Substitutions in a minibinder against an Enterococcus GyrI-like protein

We start with a 65-residue minibinder of three helices, all of which rest against the target, as does the loop between the second and third. The target is a GyrI-like small molecule binding domain-containing protein from Enterococcus. Every structure and binding outcome here is a computational prediction, with nothing measured at the bench.

Here is the target: MKIYTIQRRDFLTYTDSQGFIIPKRDPEYSIFTDDEEGENCLWALEWMKRQFIKRLDIPLDRDLIWVWPDIYAYLSEKSDIDFSRHALFTFEVPAAHYKKMILWSNFISWHEVLNRLWEGATDVGERYEEIFQLKRHEKPGTIQGITTRLHKDWIKRVT

And here is the starting design: MDYENMSYKELAKEARRLLKKARKADGEERIKILKEAKRAAKEARSYYMDTPVNALRHTIKKLLQ

The two are predicted to dock like this:
């Protein structure tokens, strides 16, 4: 099963002893603690991490890797990517991993949640569980995934 | 604004400040502010793709449509 992710060019460099990628995150991630709107957005990200633990029954023992199941989300984003720092990574993952180790959600609906919170909305939580009720969509590129495990040997292409 | 000498955190805060300012503006002034917010958010996102800044970038792009 092919999956796609945009990551820094050194993404494959750091792995655990079994070859699973350890993603790096900048310690300045907490930029959103300065006011209530930023804290609401951070709360939504922590809510998504809680959904990962709950729905997959997997401990969150490292940072999330955000992935897409198809190329079309990348094609809509590529004009905004700094390719001097980032690349498109294409992985061929085992079917069992694709199904059991990745939490899939609606990409568009997720960004609408973040936008509402950013605009000062306070209503999140159970209302947004529908982002996991994946439906057939007319437009490709509406699905995203999160996982803690990608093996470096599953890499197929770096573009 | 000199985004080349700003950190990720400074750029993200500037993009957010400009978005808040744009919400209070209208017409051509609003568009000018949103375009500047887009530049700041794009520069911040060049450090980290999978961040809250991505939500800012999508909001700004939606408002510019």
């Amino acid at each position: 099963m092919k999956i796609y992710t945009i990551q820094r060019r050194d993404f494959l460099t750091y792995t655990d002893s079994q070859g699973f990628i350890i993603p790096k995150r900048d310690p300045e991630y907490s930029i959103f603690t300065d006011d209530e709107e930023g804290e609401n957005c951070l709360w939504a990200l922590e809510w998504m991490k809680r959904q990962f633990i709950k729905r997959l029954d997997i401990p969150l023992d490292r940072d999330l890797i955000w992935v897409w199941p198809d190329i079309y989300a990348y094609l809509s984003e590529k004009s905004d990517i700094d390719f001097s720092r980032h690349a498109l990574f294409t992985f061929e993952v085992p079917a069992a991993h694709y199904k059991k180790m990745i939490l899939w959600s609606n990409f568009i609906s997720w960004h609408e949640v973040l936008n509402r919170l950013w605009e000062g909305a306070t209503d999140v939580g159970e209302r947004y569980e529908e982002i996991f009720q994946l439906k057939r969509h007319e437009k490709p590129g509406t699905i995203q995934g999160i996982t803690t495990r990608l093996h470096k040997d599953w890499i197929k292409r770096v573009t | 604004m000199d985004y080349e000498n700003m950190s990720y955190k400074e750029l993200a805060k500037e993009a957010r400040r400009l978005l808040k300012k744009a919400r209070k503006a209208d017409g051509e002034e609003r568009i000018k502010i949103l375009k500047e917010a887009k530049r700041a958010a794009k520069e911040a996102r060049s450090y980290y793709m999978d961040t809250p800044v991505n939500a800012l970038r999508h909001t700004i792009k939606k408002l510019l449509q």

On helix 1, the binder's K13, R16 and R23 pair with the target's acidic D34, D35 and E37. Helix 2 runs past target E77, D80 and R85, and the loop reaches target I6, Q7 and W66. Helix 3 covers a largely hydrophobic surface that includes target F32, L45, L114 and W118. Each variant is made from the best design so far, the current lead, and compared with it.

1. We begin in the binder's loop with D50T. The aspartate hydrogen-bonds to target Q7 and rests against target W66. With threonine, computed binding goes down, and the starting design remains the current lead. The variant cannot be placed reliably on the target, so we have no new contacts to read. The site may need the carboxylate's charge or its shape.

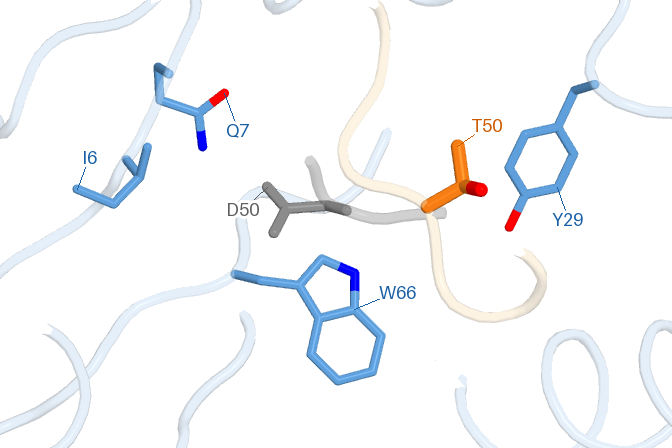
D50T laid onto the earlier design's pose, with the old side chain in gray, the new one in orange, and target I6, Q7, Y29 and W66 in blue. Only one of the repeated predictions is pictured each time, with dashes for its possible hydrogen bonds; the discussion ignores those that don't recur across predictions.

2. K42T replaces a helix 2 lysine that lies against target D80. This variant underperforms in silico, and no dependable pose emerges. Threonine removes a positive charge near an acid, and its branched side chain is a poor fit for helices, so either effect could contribute.

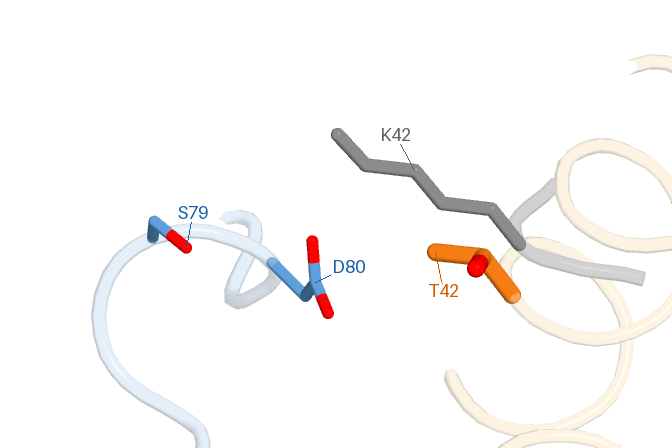
K42T beside target S79 and D80.

3. Now take K38Y and T59H together. The binder's K38, on helix 2, has no lasting contact with the target, while its T59, on helix 3, hydrogen-bonds to target N115. Predicted affinity rises, and both substitutions enter the current lead. The tyrosine meets target D80 and hydrogen-bonds to it. The histidine keeps the bond to N115 and also lies against target N115, W118 and E119. Elsewhere, binder E43 gains a salt bridge to target R85, and binder K13 loses its bridge to target D34. Both rings plausibly extend the interface, but we cannot divide the credit.

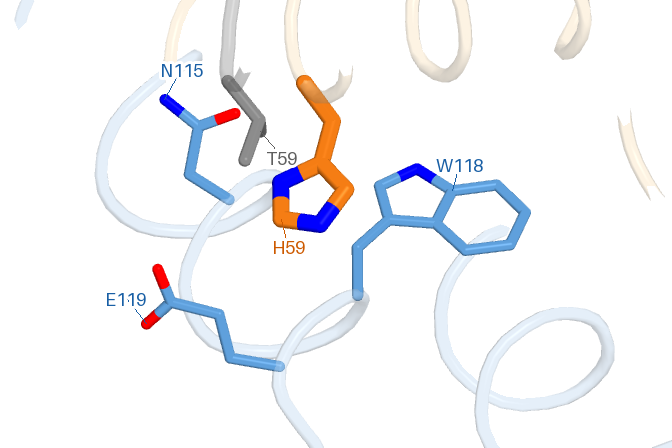
T59H with target N115, W118 and E119.

4. Another pair is K20F and K62M. On helix 1, binder K20 forms a salt bridge with target D35, and on helix 3, binder K62 touches target N115. Computed binding goes down, so neither is kept. The phenylalanine only grazes target E37, the methionine finds no consistent partner, and binder D50 loses its hydrogen bond to target Q7. Giving up a charge pair on an acidic surface is a likely cost, though the two substitutions are not separated here.

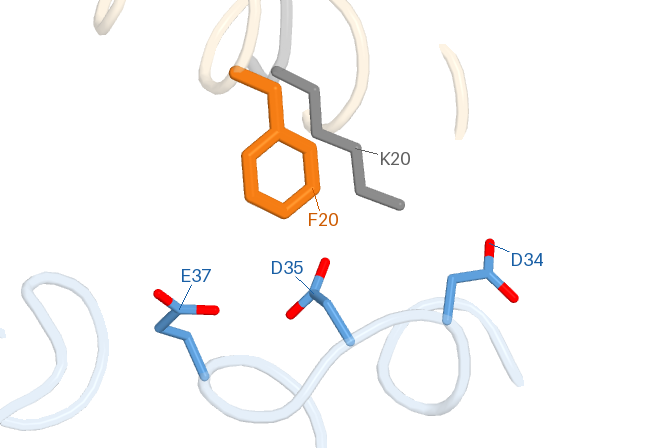
K20F near target D34, D35 and E37.

5. Back in the loop, D50A trims the aspartate that bonds to target Q7 and sits against target W66. Predicted affinity falls relative to the current lead, and the variant's placement is uncertain. A methyl side chain cannot hydrogen-bond, and since threonine's hydroxyl is no substitute either, the carboxylate itself seems to matter.

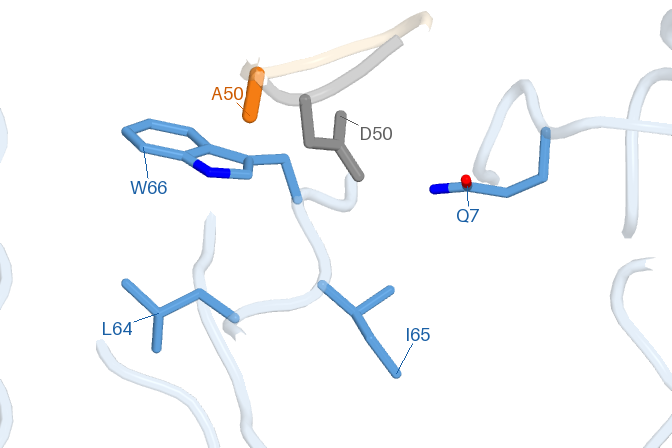
D50A laid onto the earlier design's pose, with target Q7, L64, I65 and W66.

6. R45P changes a helix 2 arginine that forms a salt bridge with target E77, leans on target D80 and hydrogen-bonds to that residue's backbone. The variant underperforms in silico by a wide margin, with no trustworthy pose. Proline cannot supply the arginine's polar contacts. It also lacks the backbone amide hydrogen that a helix relies on, so it may distort the approach to the loop.

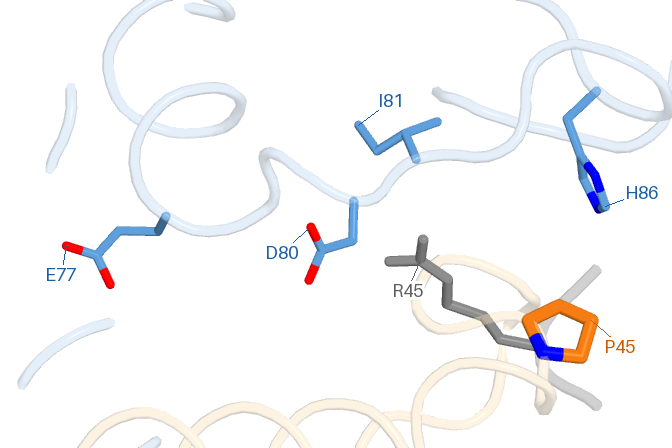
R45P with target E77, D80, I81 and H86.

7. On helix 3, A55S adds a hydroxyl to an alanine that just brushes target L114 and W118. Computed binding goes up, and this variant becomes the current lead. The serine settles against L114 and hydrogen-bonds to W118. Tryptophan has a polar ring nitrogen despite its hydrophobic bulk, and serine is probably small enough to engage this residue without crowding its neighbours.

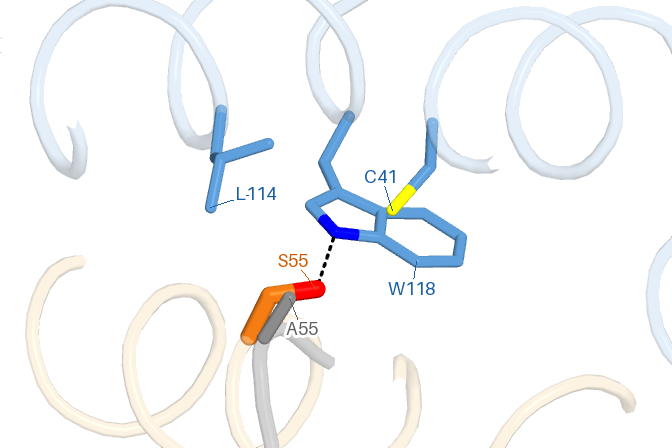
A55S with target C41, L114 and W118.

8. One position along, L56R replaces a leucine that rests on the same target W118. Predicted affinity falls steeply, and the leucine stays. There is no reliable pose to inspect, but a reasonable inference is that a long, charged side chain is hard to accommodate where leucine covers an aromatic surface.

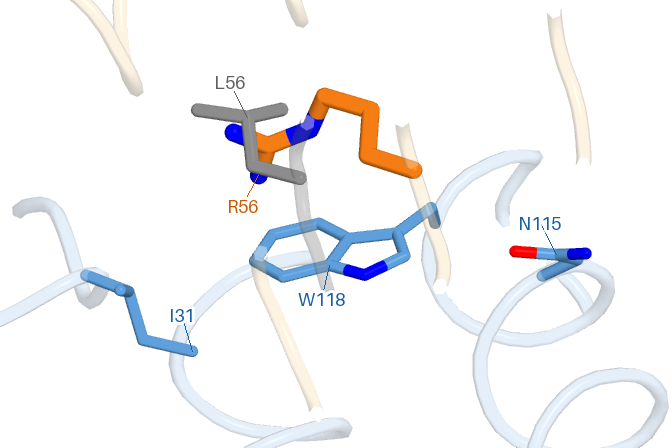
L56R with target I31, N115 and W118.

9. R16S shortens a helix 1 arginine that lies against target F32 and W118 and pairs with target D35. Computed binding is essentially unchanged, and the current lead keeps its arginine. The serine hydrogen-bonds to D35, while binder K20 gains a salt bridge to target E37 and binder H58 a hydrogen bond to target E77. These contacts may make up for what the arginine provides.

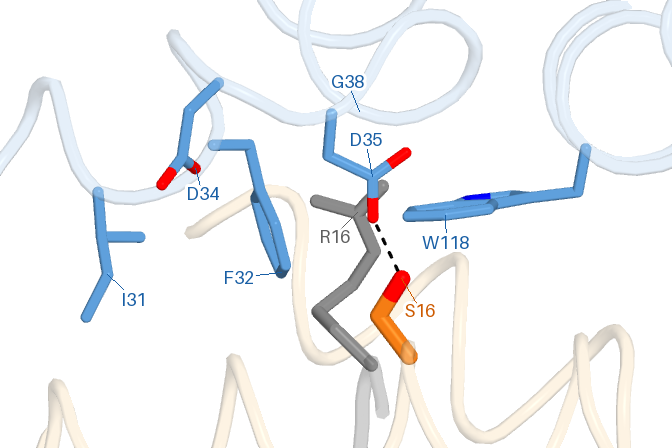
R16S among target I31, F32, D34, D35 and W118.

10. With K42P we return to helix 2, where the lysine now makes only glancing contact with target D80. Computed binding goes down sharply, and the variant has no well-defined position on the target. So light a contact hardly explains so large a loss. Threonine and proline both disfavor helices, proline much more, which suggests that this position matters mainly for the binder's own structure.

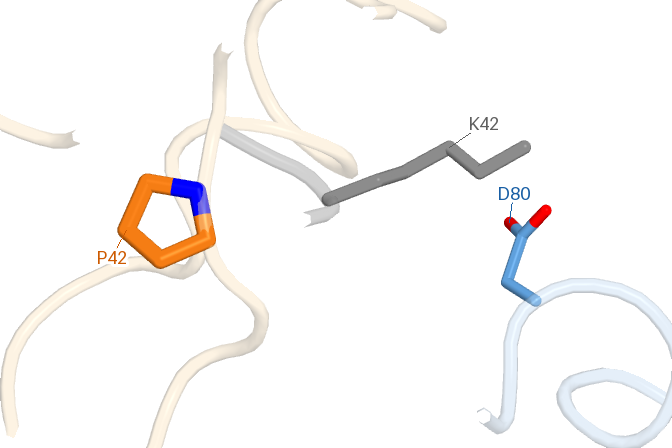
K42P laid onto the earlier design's pose, beside target D80.

11. R45F puts a ring in place of the arginine that, in the current lead, touches target D80 and bonds to its backbone. Predicted affinity holds about level, and the substitution is not carried forward. The phenylalanine still lies against D80, without the hydrogen bond. Elsewhere, binder T51 and H58 gain contacts while binder E43 and D50 lose some. Arginine thus appears replaceable, which points to the backbone as the likelier problem with R45P.

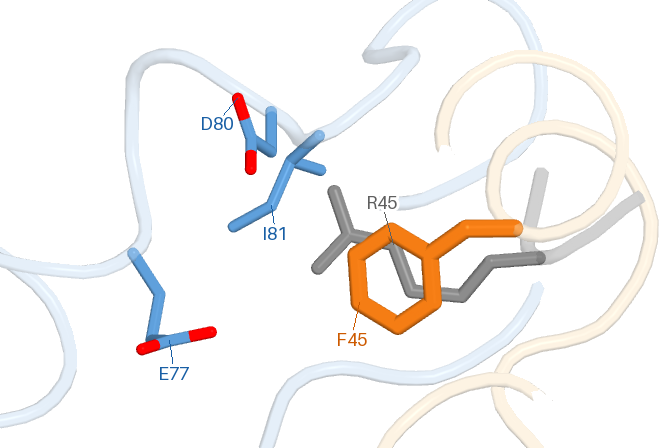
R45F with target E77, D80 and I81.

12. T51S removes a methyl group from a loop threonine that sits against target D26. This variant outperforms the current lead in silico by a large margin and takes its place. The serine now hydrogen-bonds to D26, perhaps because the hydroxyl can turn more freely without the methyl. Other contacts shift too: binder M49 reaches target Q7, binder K61 loses a salt bridge to target D80, and binder R45 comes close to the similarly charged target K78. The new bond may therefore be only part of the explanation.

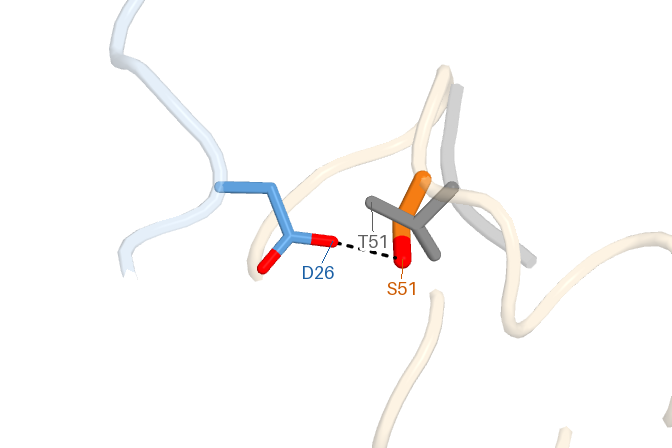
T51S beside target D26.

13. Target D26 also touches binder Y8 on helix 1 and takes a hydrogen bond from it, and the next substitution is Y8L. Predicted affinity falls a long way, so the tyrosine is retained. Leucine still contacts D26 but cannot make the bond, and binder S46 loses a backbone hydrogen bond to target R8. As at binder position 51, the aspartate seems to reward a well-placed hydroxyl more than contact alone.

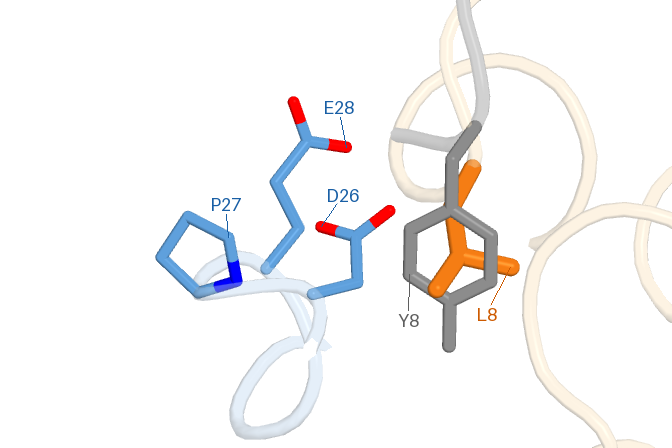
Y8L with target D26, P27 and E28.

14. M49E replaces a loop methionine nestled against target I6, Q7 and H86. In silico, the variant underperforms the current lead. The glutamate leaves those partners and forms a salt bridge with target K78, while the binder's Y8, Y38 and Y48 each lose some packing. The new charge pair apparently does not repay the loss of the methionine's fit.

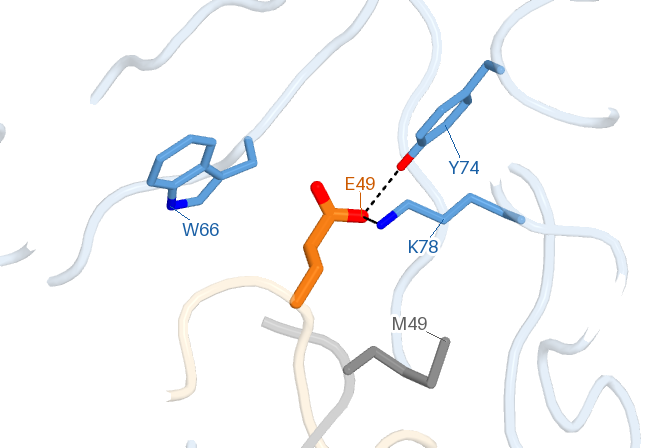
M49E with the old binder laid onto the new pose, showing target W66, Y74 and K78.

15. K20T and M49R come together. The lysine pairs with target D35, and the methionine again contacts target I6, Q7 and H86. Computed binding goes down a great deal, leaving no pose we can trust. Losing the salt bridge and putting a charge in the methionine's place could each hurt, in keeping with earlier variants, but we cannot assign the loss to either alone.

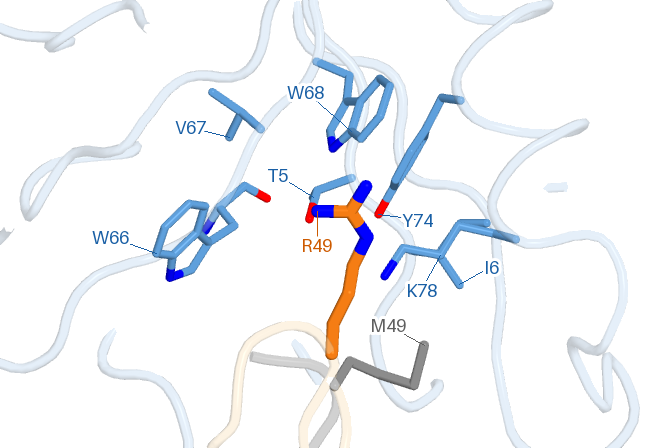
M49R laid onto the earlier design's pose, with target I6, W66, W68, Y74 and K78.

16. D50N swaps the loop's carboxylate for an amide of similar size. In the current lead, the aspartate hydrogen-bonds to target Q7 and to the backbone of target W66, and also rests against W66. Predicted affinity falls sharply. Asparagine keeps the Q7 bond and the W66 packing but loses the backbone bond. Taken with threonine and alanine, this suggests that the site depends on the carboxylate's charge, or on its oxygens as hydrogen-bond acceptors.

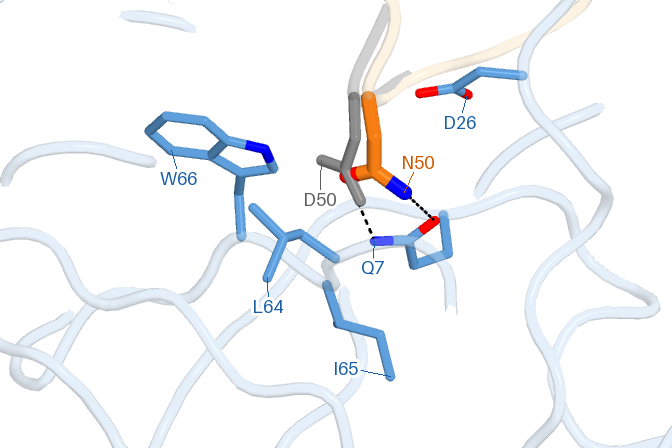
D50N with target Q7, D26, L64, I65 and W66.

The best design overall is variant 12, which carries K38Y, T51S, A55S and T59H and far outperforms the starting design in silico, with a confidently modelled interface.

Here is its sequence: MDYENMSYKELAKEARRLLKKARKADGEERIKILKEAYRAAKEARSYYMDSPVNSLRHHIKKLLQ

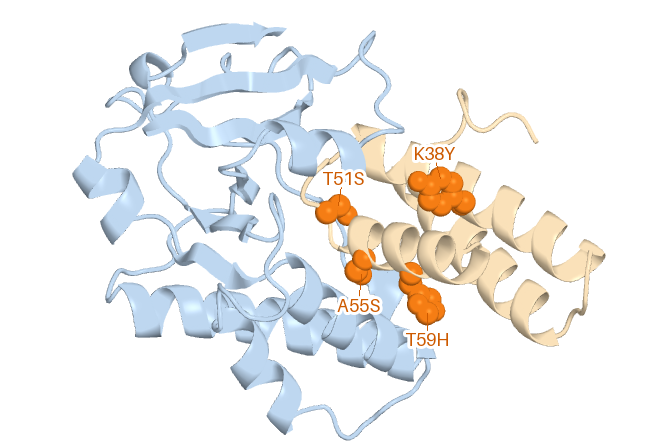
The whole final complex, with the target in pale blue, the binder in pale orange and the side chains that differ from the start as orange spheres.

So what does this target want from a binder? The predictions favor a closely fitted loop, with an uncharged, flexible methionine at 49 against target I6 and H86, aspartate at 50 for target Q7 and W66, and serine at 51. That serine and the binder's Y8 both offer hydroxyls to target D26. Around target W118, they favor a small hydroxyl side chain at binder position 55 and a hydrophobic leucine at 56. Tyrosine at 38 and histidine at 59 are favored as a pair, reaching target D80 and N115 respectively.

Lysine at binder position 20 looks worth keeping opposite target D35, although the evidence comes only from double substitutions. Binder positions 16 and 45 are more forgiving, accepting serine and phenylalanine respectively. The predictions argue against proline at 42 or 45, threonine at 42, a charge at 49 or 56, leucine at 8, and neutral replacements for the aspartate at 50, even one as similar as asparagine.